User: What surface does this 67-residue minibinder cover on its target, a DUF5329 domain-containing protein from Pseudoalteromonas?

Target: MKFYLVMFILLNATYSLKSIASTAAEIQHLLTFIEMSHCQYERNGSLHSAYDAKQHISKKYHYYQDDIESAEDFIRLTASKSSLSGKPYLIHCRNSKPTKSSEWLLLELKAFRKQKK

Starting binder: SIEDMTQEEKEAEFESAYRHFLRALALAEEIYRRDGGRPTRASRRALFEIKVEPLADLELALARLLQ

The predicted pose of the binder on its target:
Amino acid sequence: MKFYLVMFILLNATYSLKSIASTAAEIQHLLTFIEMSHCQYERNGSLHSAYDAKQHISKKYHYYQDDIESAEDFIRLTASKSSLSGKPYLIHCRNSKPTKSSEWLLLELKAFRKQKK
Amino acid sequence: SIEDMTQEEKEAEFESAYRHFLRALALAEEIYRRDGGRPTRASRRALFEIKVEPLADLELALARLLQ
Repeated sequence: MKFYLVMFILLNATYSLKSIASTAAEIQHLLTFIEMSHCQYERNGSLHSAYDAKQHISKKYHYYQDDIESAEDFIRLTASKSSLSGKPYLIHCRNSKPTKSSEWLLLELKAFRKQKK
Repeated sequence: SIEDMTQEEKEAEFESAYRHFLRALALAEEIYRRDGGRPTRASRRALFEIKVEPLADLELALARLLQ
């Protein structure tokens, strides 16, 4: 009886640790992707360099980290829209139409997950 | 582009950032008043959001004007 309970607890702990490590790797990838993009972030009508955007998103990540259980949560809570104005963040890349930051990052997350296969 | 901003564009950015900052302060004041003039989770979150975004954006817009 107690042996099976201990094995159950250990199995659940190892699955939880793998999920946490996978999510952290995905979030780190997205932060690097933002910083290295050479695109500009627009928020509330102001343009920001990729470096400044990464720093701003990192500050929100630290503040909201207890609420972030996935890379999708990270995108939604830190990199999608201004929580005070409700305006979506826009990404300005060379020779491209502005796109929503959320869509841009979700596409990159999907690509990153495919490369892991 | 940031590197190509005219003086008129910098001034418009500053005015927009300033108006957004004032609206953000008004929202925080309303939350504070609603909550009986006490710090709450909601008012602390509003202060964080003001500092990390509209205040920071206003500071950047001012820095661009002074360059």

Model: It covers a helical face bearing target H56, K59, K60, Y63 and Y64, strand residues including R43, L47, H48 and Y89, and loops containing N44 and S82 to S85. The binder's second helix makes most of the contacts. All structures and binding effects described here are computed, not measured.

User: Each mutant is built from and compared with the best design so far, the incumbent. What happens with E3K plus F48D?

Model: Binder E3, in a loop, has no steady contact, while F48 in helix 2 rests against target K60 and Y63. The pair is predicted to destabilize the complex greatly. No reliable binding pose emerges. Replacing an aromatic ring with a short acid probably removes useful packing, though neither mutation is tested alone.

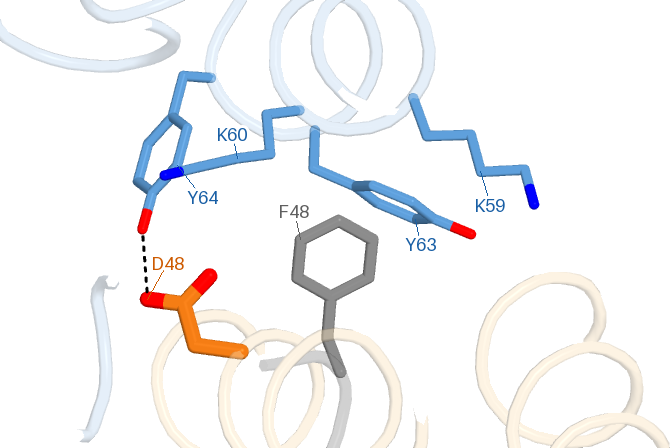
F48D is shown with the old side chain gray, the new one orange, and target K59, K60, Y63 and Y64 blue. Each close-up shows one of several predicted models, with close polar atoms joined by dashes; the text goes by what most predictions agree on, which may be fewer bonds.

User: How about R44K with F48V?

Model: Both sit in helix 2, where R44 grazes target Y63, one of the partners of binder F48. This mutant is a much poorer predicted binder, with no dependable placement. Valine is hydrophobic but may be too short to replace the ring; R44K could also contribute.

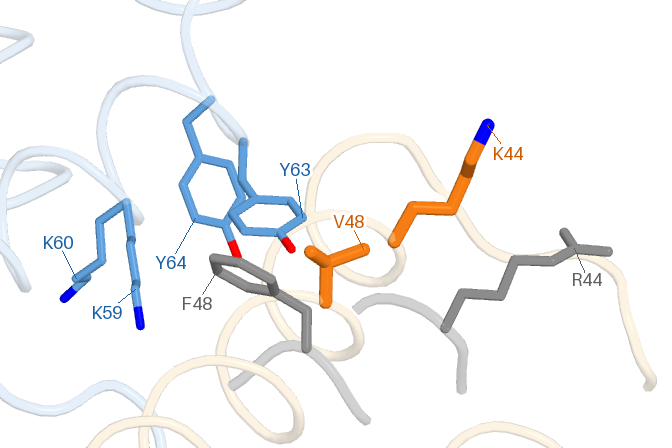
F48V and R44K appear beside target K59, K60, Y63 and Y64.

User: What does L60T do?

Model: Binder L60, in helix 2, lightly brushes target L47 and H48. The mutation is predicted to improve binding and is carried forward in a new incumbent. Threonine keeps only the faint contact with target H48, and binder D57 stops packing against target R43. A smaller, polar residue may suit this edge of the interface, but the contacts do not explain the gain.

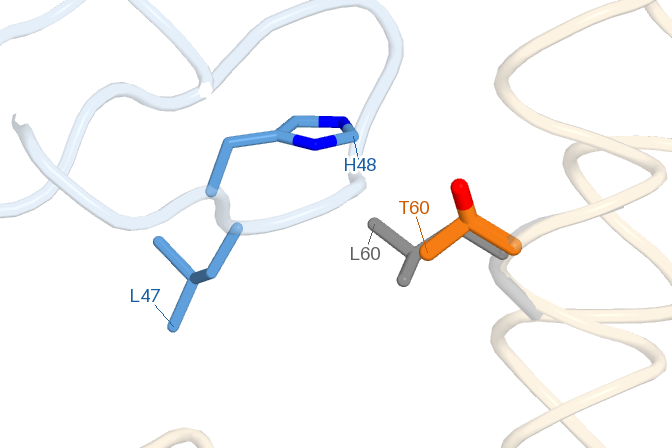
L60T is drawn with target L47 and H48.

User: And A56S?

Model: Binder A56 lies in helix 2 without a steady target contact. Serine brings a large predicted loss, leaving the binding pose uncertain. No direct contact accounts for this. Serine favors helices less than alanine does, so it may unsettle the main binding helix.

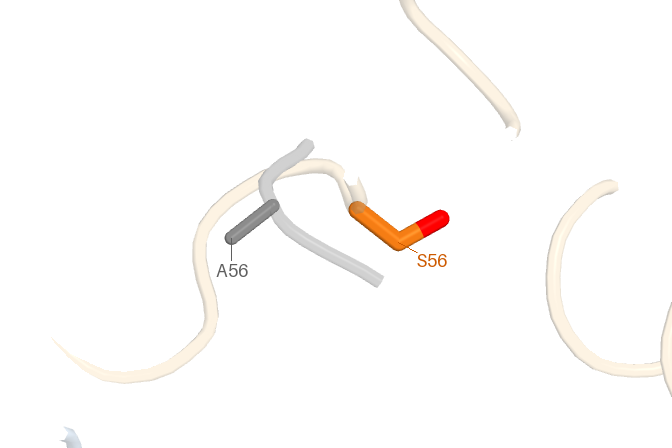
A56S is laid onto the earlier design's pose, with no target residue near enough to draw.

User: What about A24G together with E53D?

Model: A24 in helix 1 just reaches target L84. E53 in helix 2 packs against target R43, S82 and Y89 and hydrogen-bonds to N44, H56, S82 and Y89. The combination is predicted to impair binding. G24 still skims target L84. D53 forms a salt bridge with target R43 but gives up the packing and the bond to N44, suggesting that the shorter acid fills the site less well.

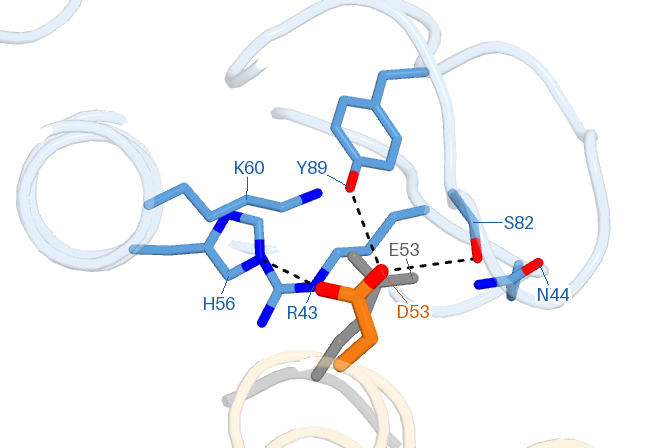
E53D is shown among target R43, N44, H56, K60, S82 and Y89.

User: And E53D alone?

Model: It alters the same polar network with binder A24 left in place, and the predicted loss is large. D53 retains only hydrogen bonds to target H56 and Y89, while binder H20 loses its packing against target S85. The charge is unchanged, so glutamate's extra methylene probably supplies needed reach. Why the loss is milder alongside A24G is unclear.

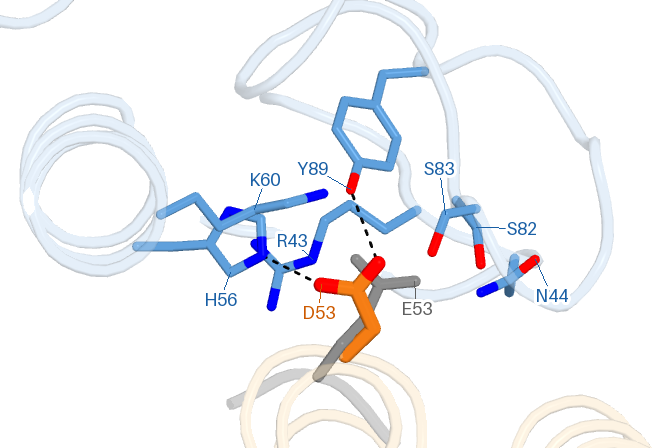
E53D appears with target R43, N44, H56, K60, S82, S83 and Y89.

User: How does R45D with F48E fare?

Model: In helix 2, R45 lies against target Y64 and hydrogen-bonds to it, while F48 covers target K60 and Y63. These mutations are predicted to destabilize the complex severely, and no convincing pose remains. Acids might seem suited to a lysine-bearing helix, but its tyrosine rings and lysine stems probably need broad packing partners.

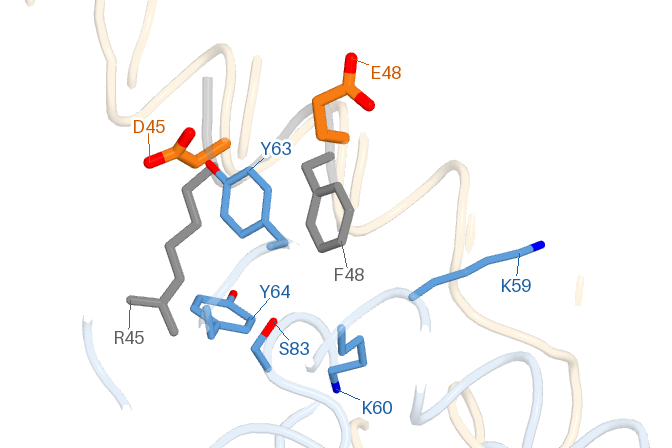
F48E and R45D are overlaid on the earlier pose near target K59, K60, Y63, Y64 and S83.

User: What if the mutation is F48Y?

Model: This adds a hydroxyl to the ring that meets target K60 and Y63. The result is a poorer predicted binder. Y48 keeps target Y63 and hydrogen-bonds to the backbone of K59, but no longer packs against K60. Binder V52 also loses target K59, although binder L27 gains packing with target L84 and binder E53 a salt bridge with target K60. The hydroxyl may shift the ring at a cost the new contacts cannot repay.

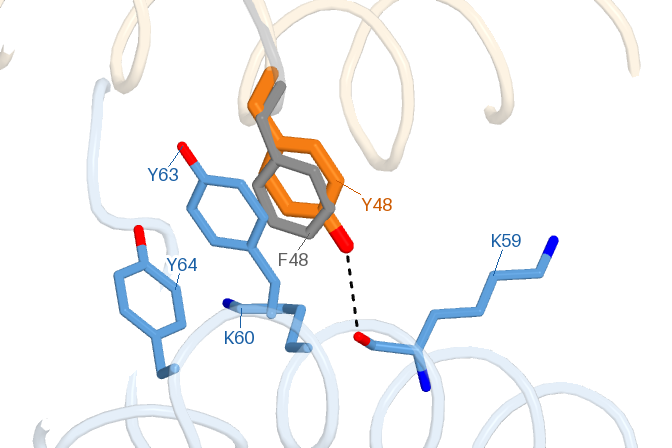
F48Y is drawn beside target K59, K60, Y63 and Y64.

User: What comes of H20N plus L27Q?

Model: Both are in helix 1. H20 hydrogen-bonds to target N44 and packs against N44 and S85, while L27 grazes target L84. Predicted binding is essentially unchanged, so the incumbent stays. N20 keeps only the packing with target N44, Q27 hydrogen-bonds to the backbone of target L84, and binder D57 again leans on target R43. The gains and losses may cancel.

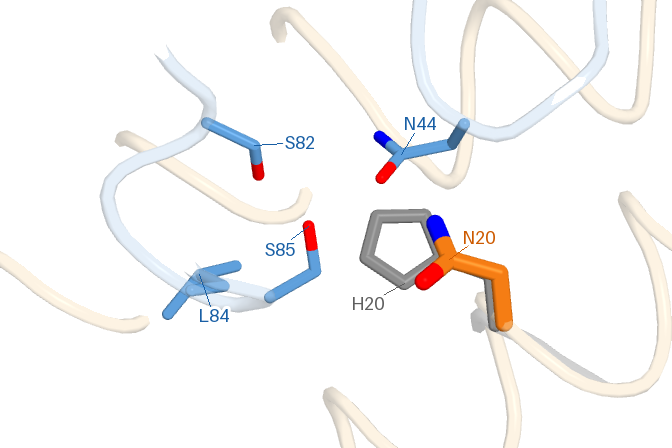
H20N is shown with target N44, S82, L84 and S85.

User: And F48M with E53K?

Model: These replace the ring against target K60 and Y63 and the acid bonded to target N44, H56, S82 and Y89. A large predicted loss follows, with no trustworthy pose. Lysine cannot accept hydrogen bonds as glutamate does and may be repelled by target R43 and K60, though its effect cannot be separated from methionine's.

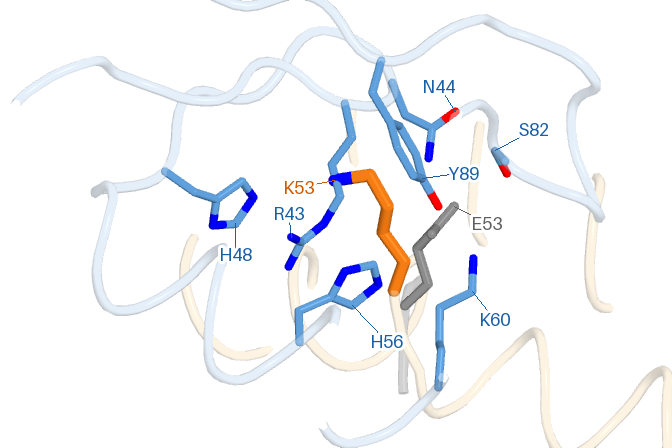
E53K is laid onto the earlier pose among target R43, N44, H48, H56, K60, S82 and Y89.

User: What about I50V and V52I?

Model: In helix 2, I50 brushes target L84 and V52 sits against target K59. Together the mutations are predicted to impair binding sharply. The binder cannot be placed reliably. One side chain loses a carbon and the other gains one, so the fit may be tight at either position or both.

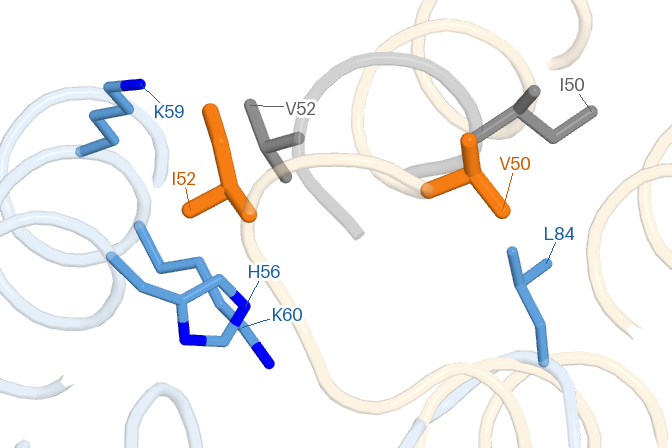
V52I and I50V are superimposed on the earlier pose with target H56, K59, K60 and L84.

User: How does A24R turn out?

Model: Binder A24 has only a glancing contact with target L84. Arginine makes this a far poorer predicted binder. R24 packs against that leucine and binder E13 gains a hydrogen bond to target S46, but binder H20 loses its hold on target N44 and S85. The bulky side chain may push part of helix 1 away from those loops.

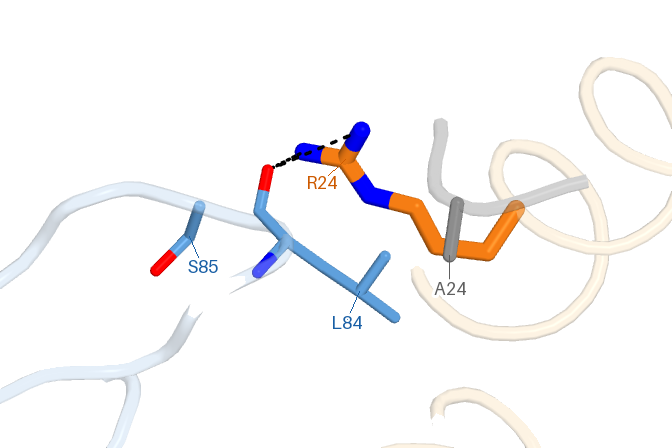
A24R appears next to target L84 and S85.

User: And I50M?

Model: Binder I50 makes only marginal contact with target L84. Methionine is predicted to destabilize the complex greatly, and no clear pose is found. So faint a contact hardly explains this; isoleucine's branched shape may help support the binder's own packing.

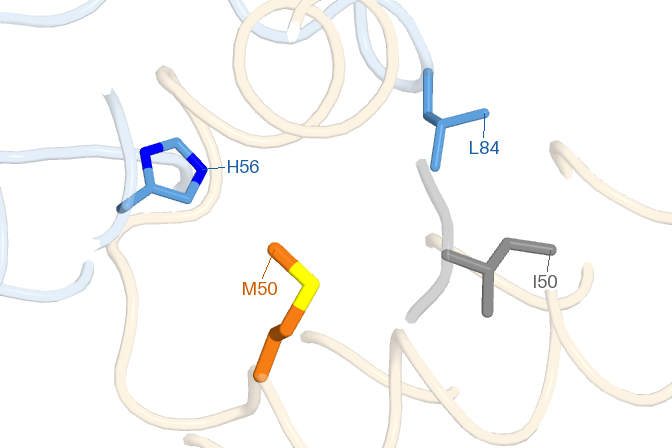
I50M is placed on the earlier pose near target H56 and L84.

User: What does H20R do alongside E53D?

Model: Binder H20 contacts target N44 and S85, and binder E53 occupies the polar site around target H56 and Y89. The pair gives a large predicted loss. R20 packs against target N44 and hydrogen-bonds to its backbone and to target S46, which binder E13 no longer rests on. D53 pairs with target R43 and bonds to H56 and S82, but not N44 or Y89. The shortened acid could be enough to explain the result.

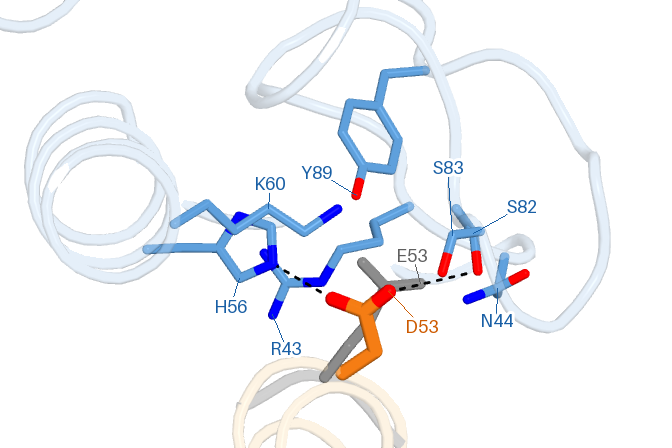
E53D is drawn amid target R43, N44, H56, K60, S82, S83 and Y89.

User: How about E53Y?

Model: Tyrosine replaces the glutamate that hydrogen-bonds to target N44, H56, S82 and Y89. This is predicted to impair binding severely, leaving no credible pose. A bulky, neutral ring probably cannot reproduce the bonding geometry of a carboxylate.

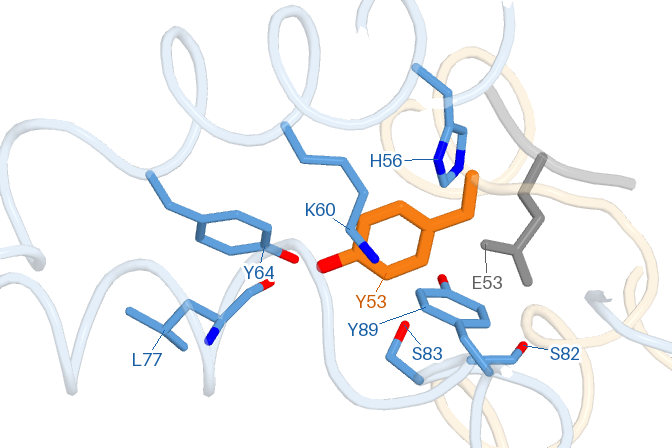
E53Y is overlaid on the earlier pose with target H56, K60, Y64, L77, S82, S83 and Y89.

User: And E13K with E53H?

Model: E13 in helix 1 rests on target S46, and binder E53 makes the hydrogen bonds just described. The mutant is a much poorer predicted binder whose placement is unresolved. Histidine lacks glutamate's negative charge and flexibility, which is a plausible cause, although E13K may add to the loss.

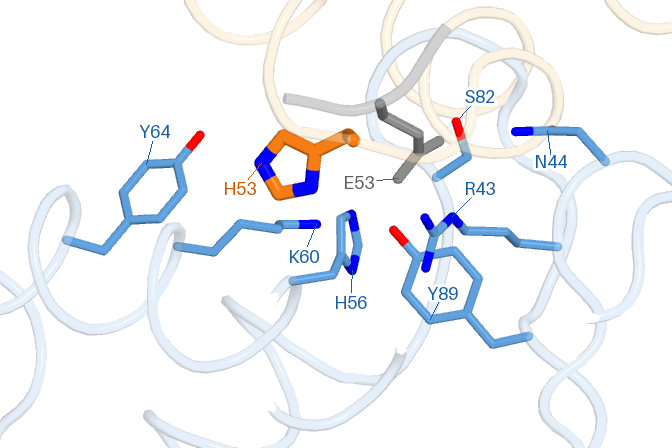
E53H is set on the earlier pose among target R43, N44, H56, K60, Y64, S82 and Y89.

User: What happens with H20N plus E59K?

Model: Binder H20 touches target N44 and S85, whereas E59 in helix 2 has no steady partner on the target. The pair is predicted to stabilize the complex, and both mutations join L60T in the incumbent. N20 keeps just the packing with target N44, and the new lysine makes no steady contact. Elsewhere, binder L27 settles against target L84, binder D57 packs against target R43, and binder E53 gains a salt bridge with target K60. The benefit may come from a subtle reseating of the helices, but neither mutation is tested alone.

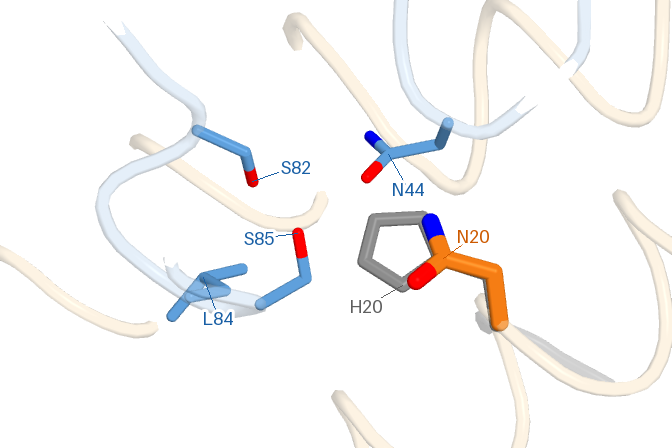
H20N appears beside target N44, S82, L84 and S85.

User: What about I2L?

Model: I2, in the binder's opening loop, lies against target Q40, L47 and H48. Predicted binding stays about level, and the incumbent keeps isoleucine. Leucine holds the same partners and adds target S49, suggesting that this patch accepts either hydrophobic shape.

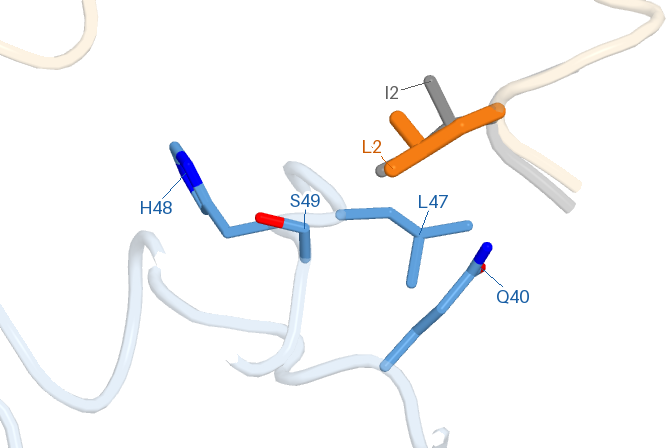
I2L is shown with target Q40, L47, H48 and S49.

User: And E11I with E53D?

Model: E11 in helix 1 has no steady contact, while binder E53 now adds the target K60 salt bridge to its network. The predicted loss is large. I11 makes no steady contact either. D53 pairs with target R43 instead of K60 and loses both its packing and the bond to target N44. Binder E49 gains packing with target S83, and binder V52 gains contacts with target H56 and K60, but these apparently cannot offset the shorter reach.

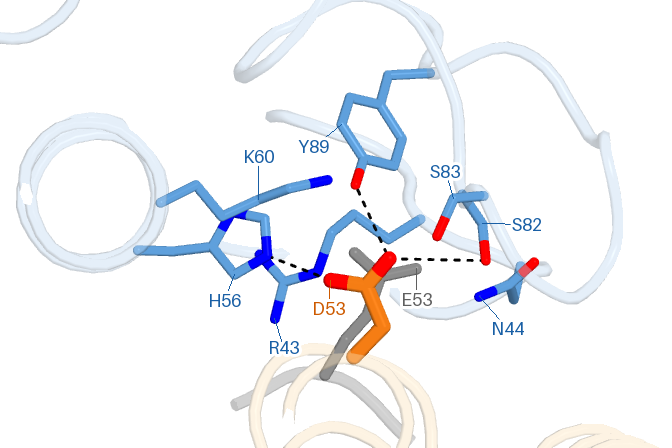
E53D is pictured with target R43, N44, H56, K60, S82, S83 and Y89.

User: Which design is best overall?

Model: The incumbent carrying H20N, E59K and L60T, which is a far better predicted binder than the starting design and has a confidently modelled interface.

Final binder: SIEDMTQEEKEAEFESAYRNFLRALALAEEIYRRDGGRPTRASRRALFEIKVEPLADLKTALARLLQ

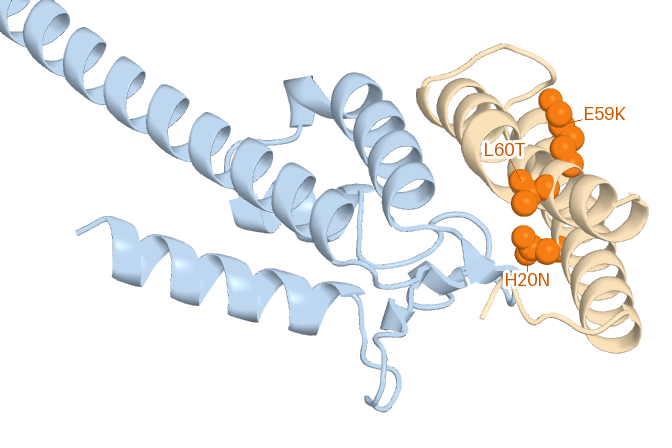
The whole final complex shows the target in pale blue and the binder in pale orange, with orange spheres for the H20N, E59K and L60T side chains.

User: What does this target want from a binder?

Model: The predictions favor a helix that presents glutamate at binder position 53, long enough to bond with target N44, H56, S82 and Y89 and pair with K60. They also favor phenylalanine at binder position 48, against target K60 and Y63, where even tyrosine falls short.

Around these, binder R45 and E49 engage target Y64, binder R41 pairs with target D67, and binder D57 pairs with target R43, though none is tested alone. Nonpolar binder L27, I50 and P54 surround target L84, and binder V52 meets target K59. At the binder's edges, the predictions favor threonine at 60 and asparagine at 20 together with lysine at 59, and accept isoleucine or leucine at 2.

They argue against shortening or replacing binder E53, removing the ring at 48, or putting arginine at 24. They also favor keeping binder I50 and A56, where modest changes bring large predicted losses despite little direct contact with the target.